The target is an FeS cluster biogenesis domain-containing protein from Gemella.

Target sequence: MANTDNQLILITDVAVGKFQEMLFDADKRDSYLKISIALEGTQMHYAIDIKDELEDGDKVLNFGDLKVLVNEEDELLLKGLEIDYVQDEYGSEFTLHNPNMIEIYDDEDGGCCGNGCCCG

Starting antibody Fv, heavy (HC) and light (LC) chains each numbered sequentially: VH: EVQLVESGGGLVQPKGSLKLSCAASGFSSLFDSLNWVRQAPGKGLEWVARINGPSSDYATYYADSVKDRFTISRDDSQSMLYLQMNNLKTEDTAMYYCVREDLLWDPDNHRINIFYWGQGTLVTVSA VL: DIQMTQSTSSLSASLGDRVTISCRASQDISKYLNWYQQKPDGTVKVLIYYANNLHSGVPSRFSGSGSGTDYSLTISNLEQEDIATYFCQQSGSPRWTFGGGTKLEIK

Backbone model:
């Protein structure tokens, strides 16, 4: 299977290394990491799973020895997804961000209220 | 579809032991936690124990009421969750539920947790 | 541990009513608040996750709101099948805690 969309998803070298470590620790080093869209009601979420086999429509993306599956039905929504692994004083976590996706901005941040047309 | 099926409940005498199992089919896990939650007759829900998946080094947590008596474990190769219950007390009488928490991400980089529940297995601790 | 308080232990309401159930956490839980429905037969169903997200298969007459320490579940246009006990639960800590439950009855 040709990897004609190597830029579909961006995974940082740090995140690749951490995924490989986790697969190794789970005794799944030959498995695939599947990245997909999970719909819960009307809410769209990203999901990351382990798969041992390809399913119809799966494309394989290679990040060194890490093999990643993306199904063609999810491809449009996954395009541009950036995955990183960050460490700070509160611990370590994966971050998933897609600059091509626009969420409805909530009012939790400093751009809320007291500006223009919002409640004040 | 994720399905959770508990088994191993039954009648046991105080200070006895019992091992609960939960078959957790329909998922594969880097980013999950598996939990036991119980409900004593006529009472509310009480969290009992947690075991994280590989992303968090299978870390375990216990409610104070069961610490040092109960041991949670998981076997990801067989998709099984276990609860070893030792030195049982009458207050451990309850319906025990297997609960899976999946970690997902929404598009604005918020971590989101989705939960799946089994139907429970009854444990009765009676002299 | 984070304490979860549902100040109302039981409610009676009429069919078609709008009902609101409150839940308060002893500290900020950053919207990691879930709502569960337990039917009289004991089955537990997830209604709401992350304070205001509707779980798959849950009717749109259910909604959640809140942030910080104060959260609520609203049922609009109450139906007979909504007879149940409703629990809130925080998942902002590995050590989950549940509210005491609110039993809803149709009068």
């Amino acid at each position: 299977m040709a990897n004609t969309d190597n830029q579909l998803i961006l995974i940082t070298d740090v995140a690749v290394g951490k995924f490989q470590e986790m697969l190794f620790d789970a005794d799944k080093r030959d498995s695939y990491l599947k990245i997909s869209i999970a719909l819960e009601g009307t809410q769209m979420h990203y999901a990351i799973d382990i798969k041992d086999e390809l399913e119809d429509g799966d494309k394989v993306l290679n990040f060194g020895d890490l093999k990643v599956l993306v199904n063609e039905e999810d491809e449009l929504l996954l395009k541009g997804l950036e995955i990183d692994y960050v460490q700070d004083e509160y611990g370590s976590e994966f971050t998933l961000h897609n600059p091509n996706m626009i969420e409805i901005y909530d009012d939790e941040d400093g751009g809320c209220c007291g500006n223009g047309c919002c409640c004040g | 579809e994720v399905q959770l099926v508990e088994s191993g409940g039954g009648l046991v005498q105080p200070k006895g032991s019992l091992k609960l199992s939960c078959a957790a089919s329909g998922f594969s896990s880097l980013f999950d936690s598996l939990n036991w939650v119980r409900q004593a007759p006529g009472k509310g829900l009480e969290w009992v124990a947690r075991i994280n998946g590989p992303s968090s080094d299978y870390a375990t947590y216990y409610a104070d009421s069961v610490k040092d008596r109960f041991t949670i474990s998981r076997d990801d190769s067989q998709s099984m969750l276990y609860l070893q219950m030792n030195n049982l007390k009458t207050e451990d009488t309850a319906m025990y539920y297997c609960v899976r928490e999946d970690l997902l991400w929404d598009p604005d980089n918020h971590r989101i947790n989705i939960f799946y529940w089994g139907q429970g297995t009854l444990v009765t601790v009676s002299a | 541990d984070i304490q979860m308080t549902q100040s109302t232990s039981s409610l009676s309401a009429s069919l078609g009513d709008r009902v609101t159930i409150s839940c308060r956490a002893s500290q900020d839980i950053s919207k990691y608040l879930n709502w569960y429905q337990q039917k009289p037969d004991g089955t537990v169903k997830v209604l709401i996750y992350y304070a205001n997200n509707l779980h798959s298969g849950v009717p749109s007459r259910f909604s959640g709101s809140g942030s910080g320490t104060d959260y609520s579940l609203t049922i609009s246009n109450l139906e007979q099948e909504d007879i149940a006990t409703y629990f809130c639960q925080q998942s902002g800590s590995p050590r989950w805690t549940f509210g005491g439950g609110t039993k809803l009855e149709i009068k």

All structures and binding outcomes here are predictions, with no experimental measurements behind them.

## Variant 1: LC S56L

LC S56, in CDR-L2, hydrogen-bonded to target E40 and the backbone of G41. Predicted affinity after S56L: essentially unchanged. Leucine, lacking a hydroxyl, kept no steady contact. New contacts between CDR-H2 and target K18, M22 and F94 may have offset the loss.

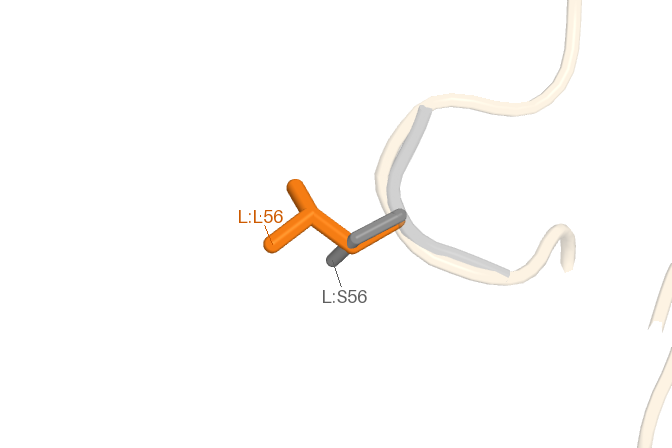
LC S56L, with the old binder overlaid on the new pose, the old side chain gray, the new one orange, and no target residue (otherwise blue) near enough to draw. In every panel, a dashed line is a polar contact in that particular model; a bond that most other predictions lack is treated as absent in the text.

## Variant 2: HC S28N

HC S28, in CDR-H1, rested against target I50. The thing to know about S28N is that it left the predicted interaction about the same. Asparagine kept that contact and added a backbone hydrogen bond to I50, apparently too little to matter.

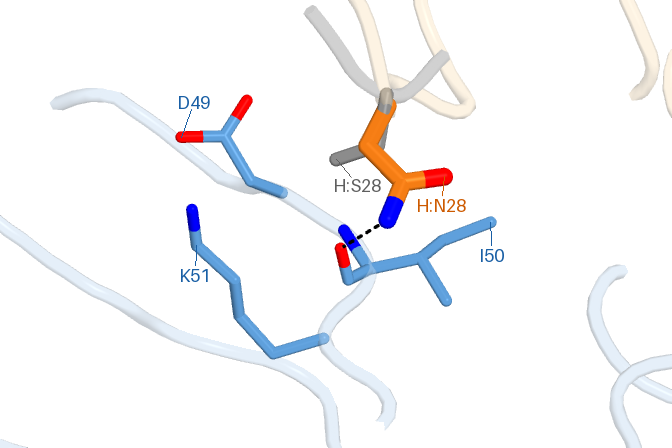
HC S28N beside target D49, I50 and K51.

## Variant 3: HC Y58L and R111F

HC Y58, in CDR-H2, grazed target A26, while HC R111, in CDR-H3, formed a salt bridge with target E93. Predicted binding verdict for the pair: much worse. The pose shifted, L58 had no steady contact, and F111 only brushed E93. Losing the charge pair was a plausible cause, though neither edit was tested alone.

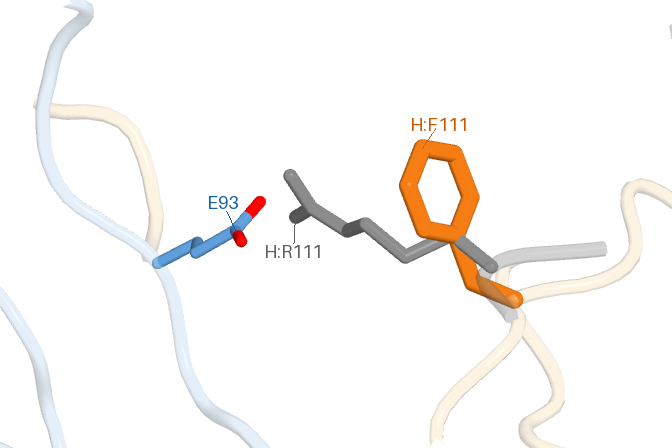
HC R111F beside target E93.

## Variant 4: HC P54I

HC P54, in CDR-H2, lightly touched target M22 and A26 on a helix. Predicted affinity after P54I: improved, making this the current lead. Isoleucine touched the same residues just as lightly, and HC N109 gained packing against target L96. A flexible hydrophobic residue might suit this nonpolar patch, but the contacts did little to explain the gain.

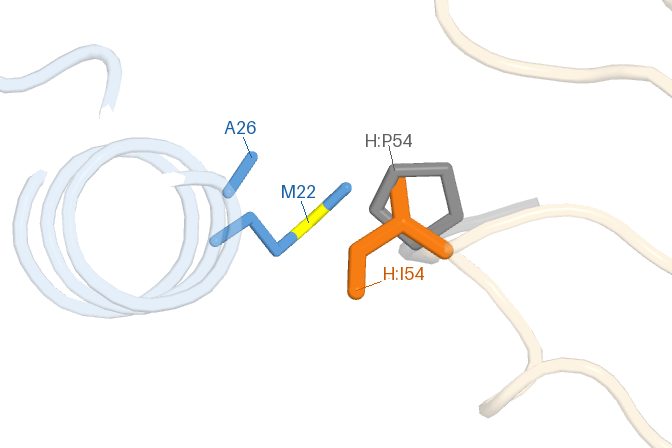
HC P54I beside target M22 and A26.

## Variant 5: HC W105Y and LC Y49F

HC W105, in CDR-H3, made a backbone hydrogen bond with target Y46 and packed against Y46, I48 and L96. Framework residue LC Y49 both packed against and hydrogen-bonded to target E40 and H45. Together, the edits weakened the predicted interaction relative to the current lead.

The pose shifted. HC Y105 kept the backbone bond but packed only against L96, and LC F49 retained only packing on E40. The smaller ring, the missing hydroxyl or both could have been responsible.

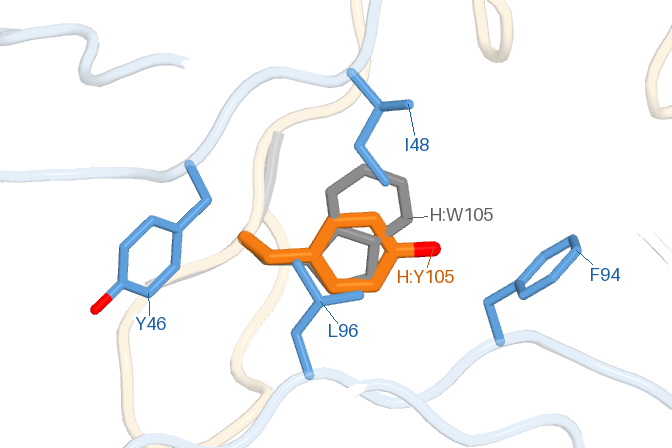
HC W105Y beside target Y46, I48, F94 and L96.

## Variant 6: HC L104I and LC Y49W

HC L104, in CDR-H3, lay across target strand residues A38, H45 and A47, and LC Y49 engaged target E40 and H45. Predicted binding verdict with both replaced: much worse. Isoleucine no longer reached A38, tryptophan found no steady contact, and CDR-L2 lost packing against target Q43 and E40. Either shape may have fitted poorly.

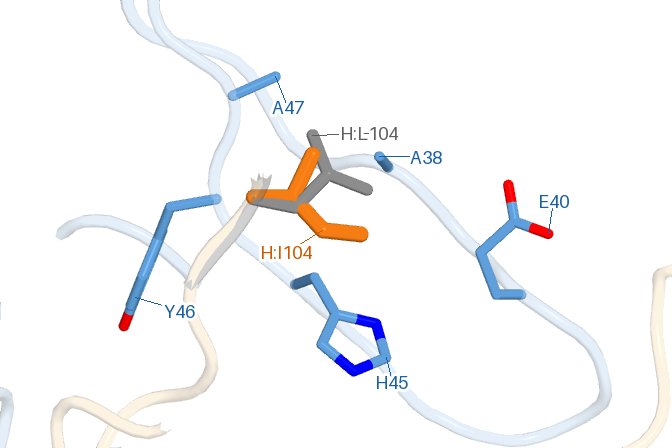
HC L104I beside target A38, E40, H45, Y46 and A47.

## Variant 7: HC F31L

HC F31, in CDR-H1, sat against hydrophobic target residues F19, M22, I48 and F94. Predicted affinity after F31L: about the same, so the current lead stayed. Leucine kept only M22 and I48. In a shifted pose, HC S55 reached target Y85 and F94, and HC D57 formed a salt bridge with target K18, perhaps compensating.

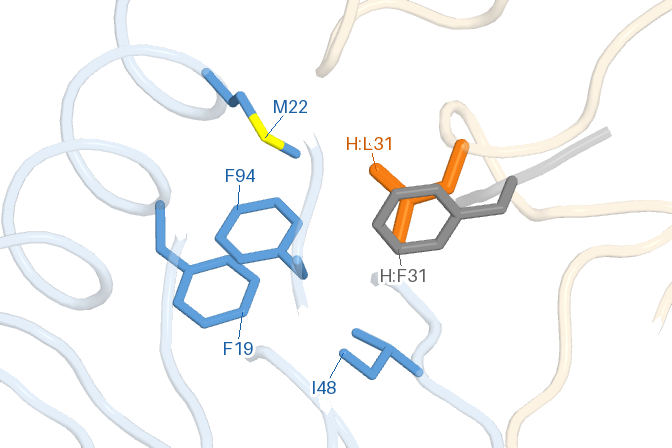
HC F31L beside target F19, M22, I48 and F94.

## Variant 8: HC S29I

HC S29, in CDR-H1, hydrogen-bonded through its backbone to target D49. The thing to know about S29I is that it weakened the predicted interaction. Isoleucine made no steady contact, the pose moved, and neighboring HC S28 lost its hydrogen bonds to target D49 and I50. The bulkier, branched side chain probably displaced the loop from this strand.

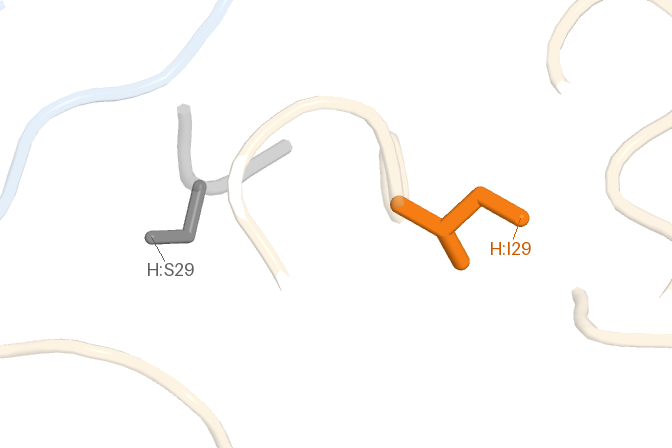
HC S29I, with the old binder overlaid on the new pose and no target residue near enough to draw.

## Variant 9: LC P94F

LC P94, in CDR-L3, had no stable contact with the target. Predicted binding verdict for P94F: steady. Phenylalanine found no partner either, so its extra hydrophobic surface presumably went unused.

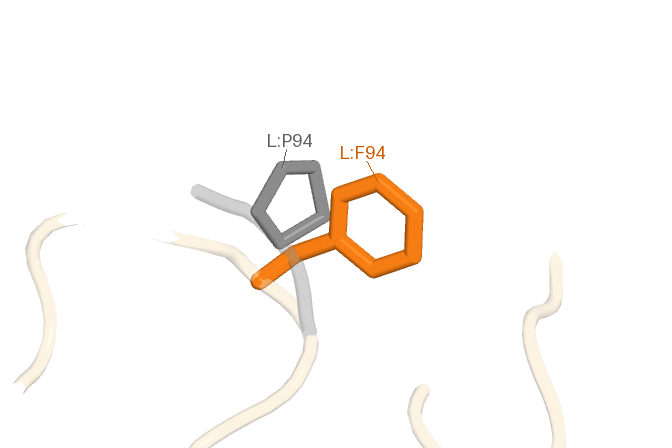
LC P94F, with no target residue near enough to draw.

## Variant 10: HC S29L, HC W105L and LC S56Y

HC S29 hydrogen-bonded to target D49, HC W105 engaged target Y46, I48 and L96, and LC S56 hydrogen-bonded to target E40 and G41. Predicted affinity after all three edits: greatly reduced. No reliable pose emerged, so new contacts could not be read. Losing the large tryptophan ring was one suspect, but blame could not be assigned.

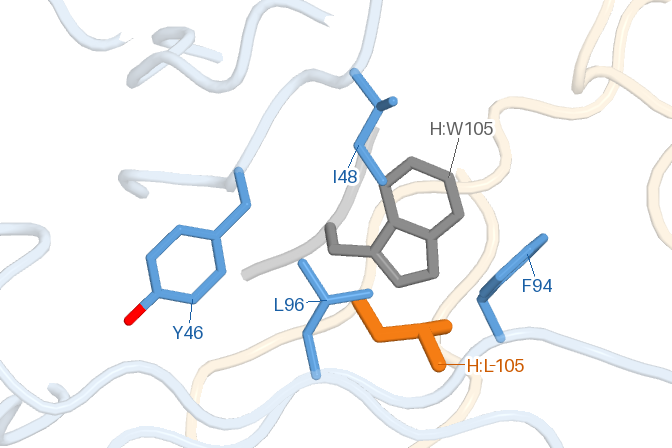
HC W105L beside target Y46, I48, F94 and L96.

## Variant 11: HC L104Y, HC N109G and LC S56G

HC L104 covered target A38, H45 and A47. HC N109, also in CDR-H3, packed against target T95 and L96 and hydrogen-bonded to the L96 backbone. LC S56 bonded to target E40 and G41. The three edits strengthened the predicted interaction, and all passed into the current lead.

HC Y104 kept all of leucine's partners, HC G109 only skimmed L96, and LC G56 retained just the backbone bond to E40. Tyrosine's broad ring may have covered the small alanines better, or glycine may have eased a loop, but the gain could not be pinned on one edit.

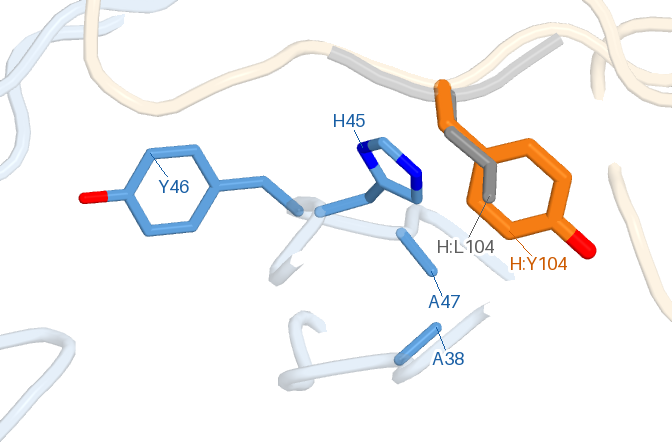
HC L104Y beside target A38, H45, Y46 and A47.

## Variant 12: HC Y104I

In the current lead, HC Y104 spanned target A38, H45 and A47. Predicted binding verdict for Y104I: much worse. As in variant 6, isoleucine kept H45 and A47 but lost A38, this time with no accompanying edit. Branching next to the backbone likely denied it the reach that leucine and tyrosine shared.

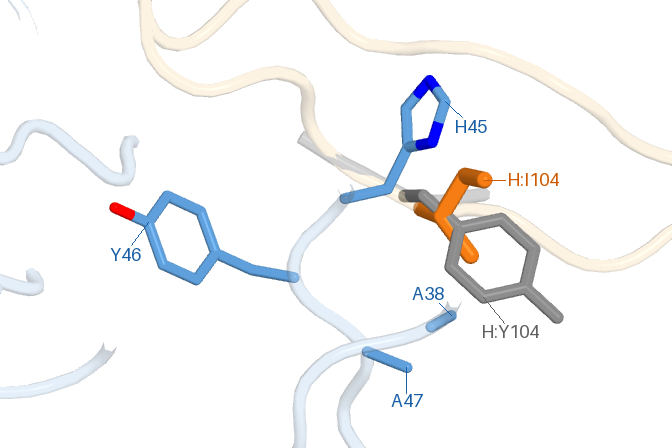
HC Y104I beside target A38, H45, Y46 and A47.

## Variant 13: HC S28T and F31L

HC S28 now rested against target D49, and HC F31 against target F19, M22, I48 and F94. Predicted affinity after S28T and F31L: improved, and both joined the current lead.

T28 had no steady contact, and L31 kept M22 and I48. HC S55 gained hydrogen bonds to target Y85 and E93 and packing against F94, possibly using room freed by the smaller leucine. F31L alone had been neutral in an earlier lead, so the gain may have depended on T28 or the intervening edits.

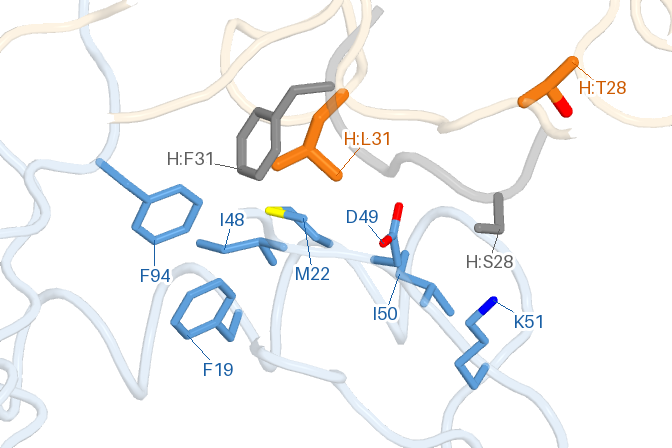
HC F31L and S28T beside target F19, M22, I48, D49, I50, K51 and F94.

## Variant 14: LC G56S

LC G56 hydrogen-bonded through its backbone to target E40. The thing to know about G56S is that it left the predicted interaction much as it was. Serine made only the same bond, suggesting that its side chain added little. Glycine stayed.

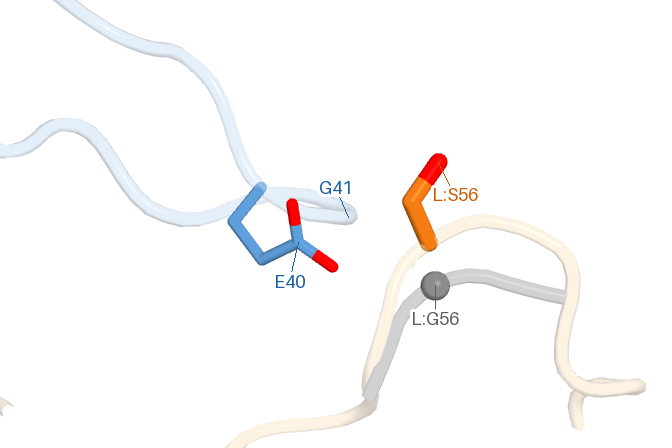
LC G56S beside target E40 and G41.

## Variant 15: HC D108G, LC H55Y and LC G56S

HC D108, in CDR-H3, grazed target H97, while LC H55 and G56, in CDR-L2, hydrogen-bonded to target E40. Predicted binding verdict for the three edits: worse.

HC G108 brushed target H97 and I102. LC S56 added a bond to E40, but LC Y55 lost histidine's, and HC W105 lost packing against target Y46. Since G56S alone had been neutral, the other edits were likelier causes.

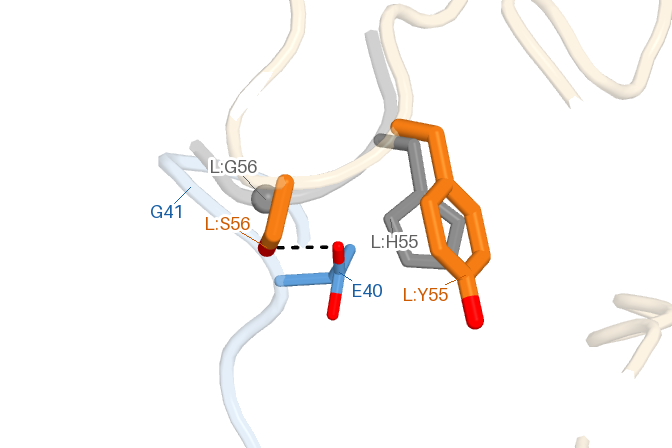
LC G56S and H55Y beside target E40 and G41.

## The resulting design

Variant 13 was the best overall, carrying HC S28T, F31L, P54I, L104Y and N109G with LC S56G. It was predicted to bind far better than the start, with a confidently modelled interface.

Final sequence: VH: EVQLVESGGGLVQPKGSLKLSCAASGFTSLLDSLNWVRQAPGKGLEWVARINGISSDYATYYADSVKDRFTISRDDSQSMLYLQMNNLKTEDTAMYYCVREDLYWDPDGHRINIFYWGQGTLVTVSA VL: DIQMTQSTSSLSASLGDRVTISCRASQDISKYLNWYQQKPDGTVKVLIYYANNLHGGVPSRFSGSGSGTDYSLTISNLEQEDIATYFCQQSGSPRWTFGGGTKLEIK

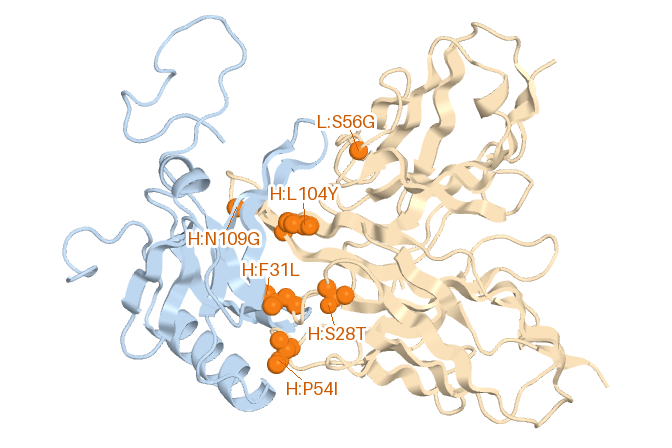
The final complex, with the target pale blue, the binder pale orange and side chains differing from the start as orange spheres.

## What the target wants

The predictions favor a hydrophobic CDR-H3 laid against the target's strands. HC 104 needs to reach target A38 as well as H45 and A47, as tyrosine and leucine did. Tryptophan at HC 105 pairs its backbone with target Y46 and covers Y46, I48, F94 and L96. Aliphatic side chains at HC 30, 31 and 54 suit target I50, I48, M22 and A26.

Around that core, the models favor polar partners: HC S55 and S56 near target E93, HC D57 opposite target K18, LC Y49 at target H45, and LC H55 at target E40. LC 56 tolerated several side chains.

The predictions most clearly argue against isoleucine at HC 104 or HC 29. Shrinking HC W105 or replacing HC R111, LC Y49 or LC H55 also looks risky, though those edits were only tested in combination.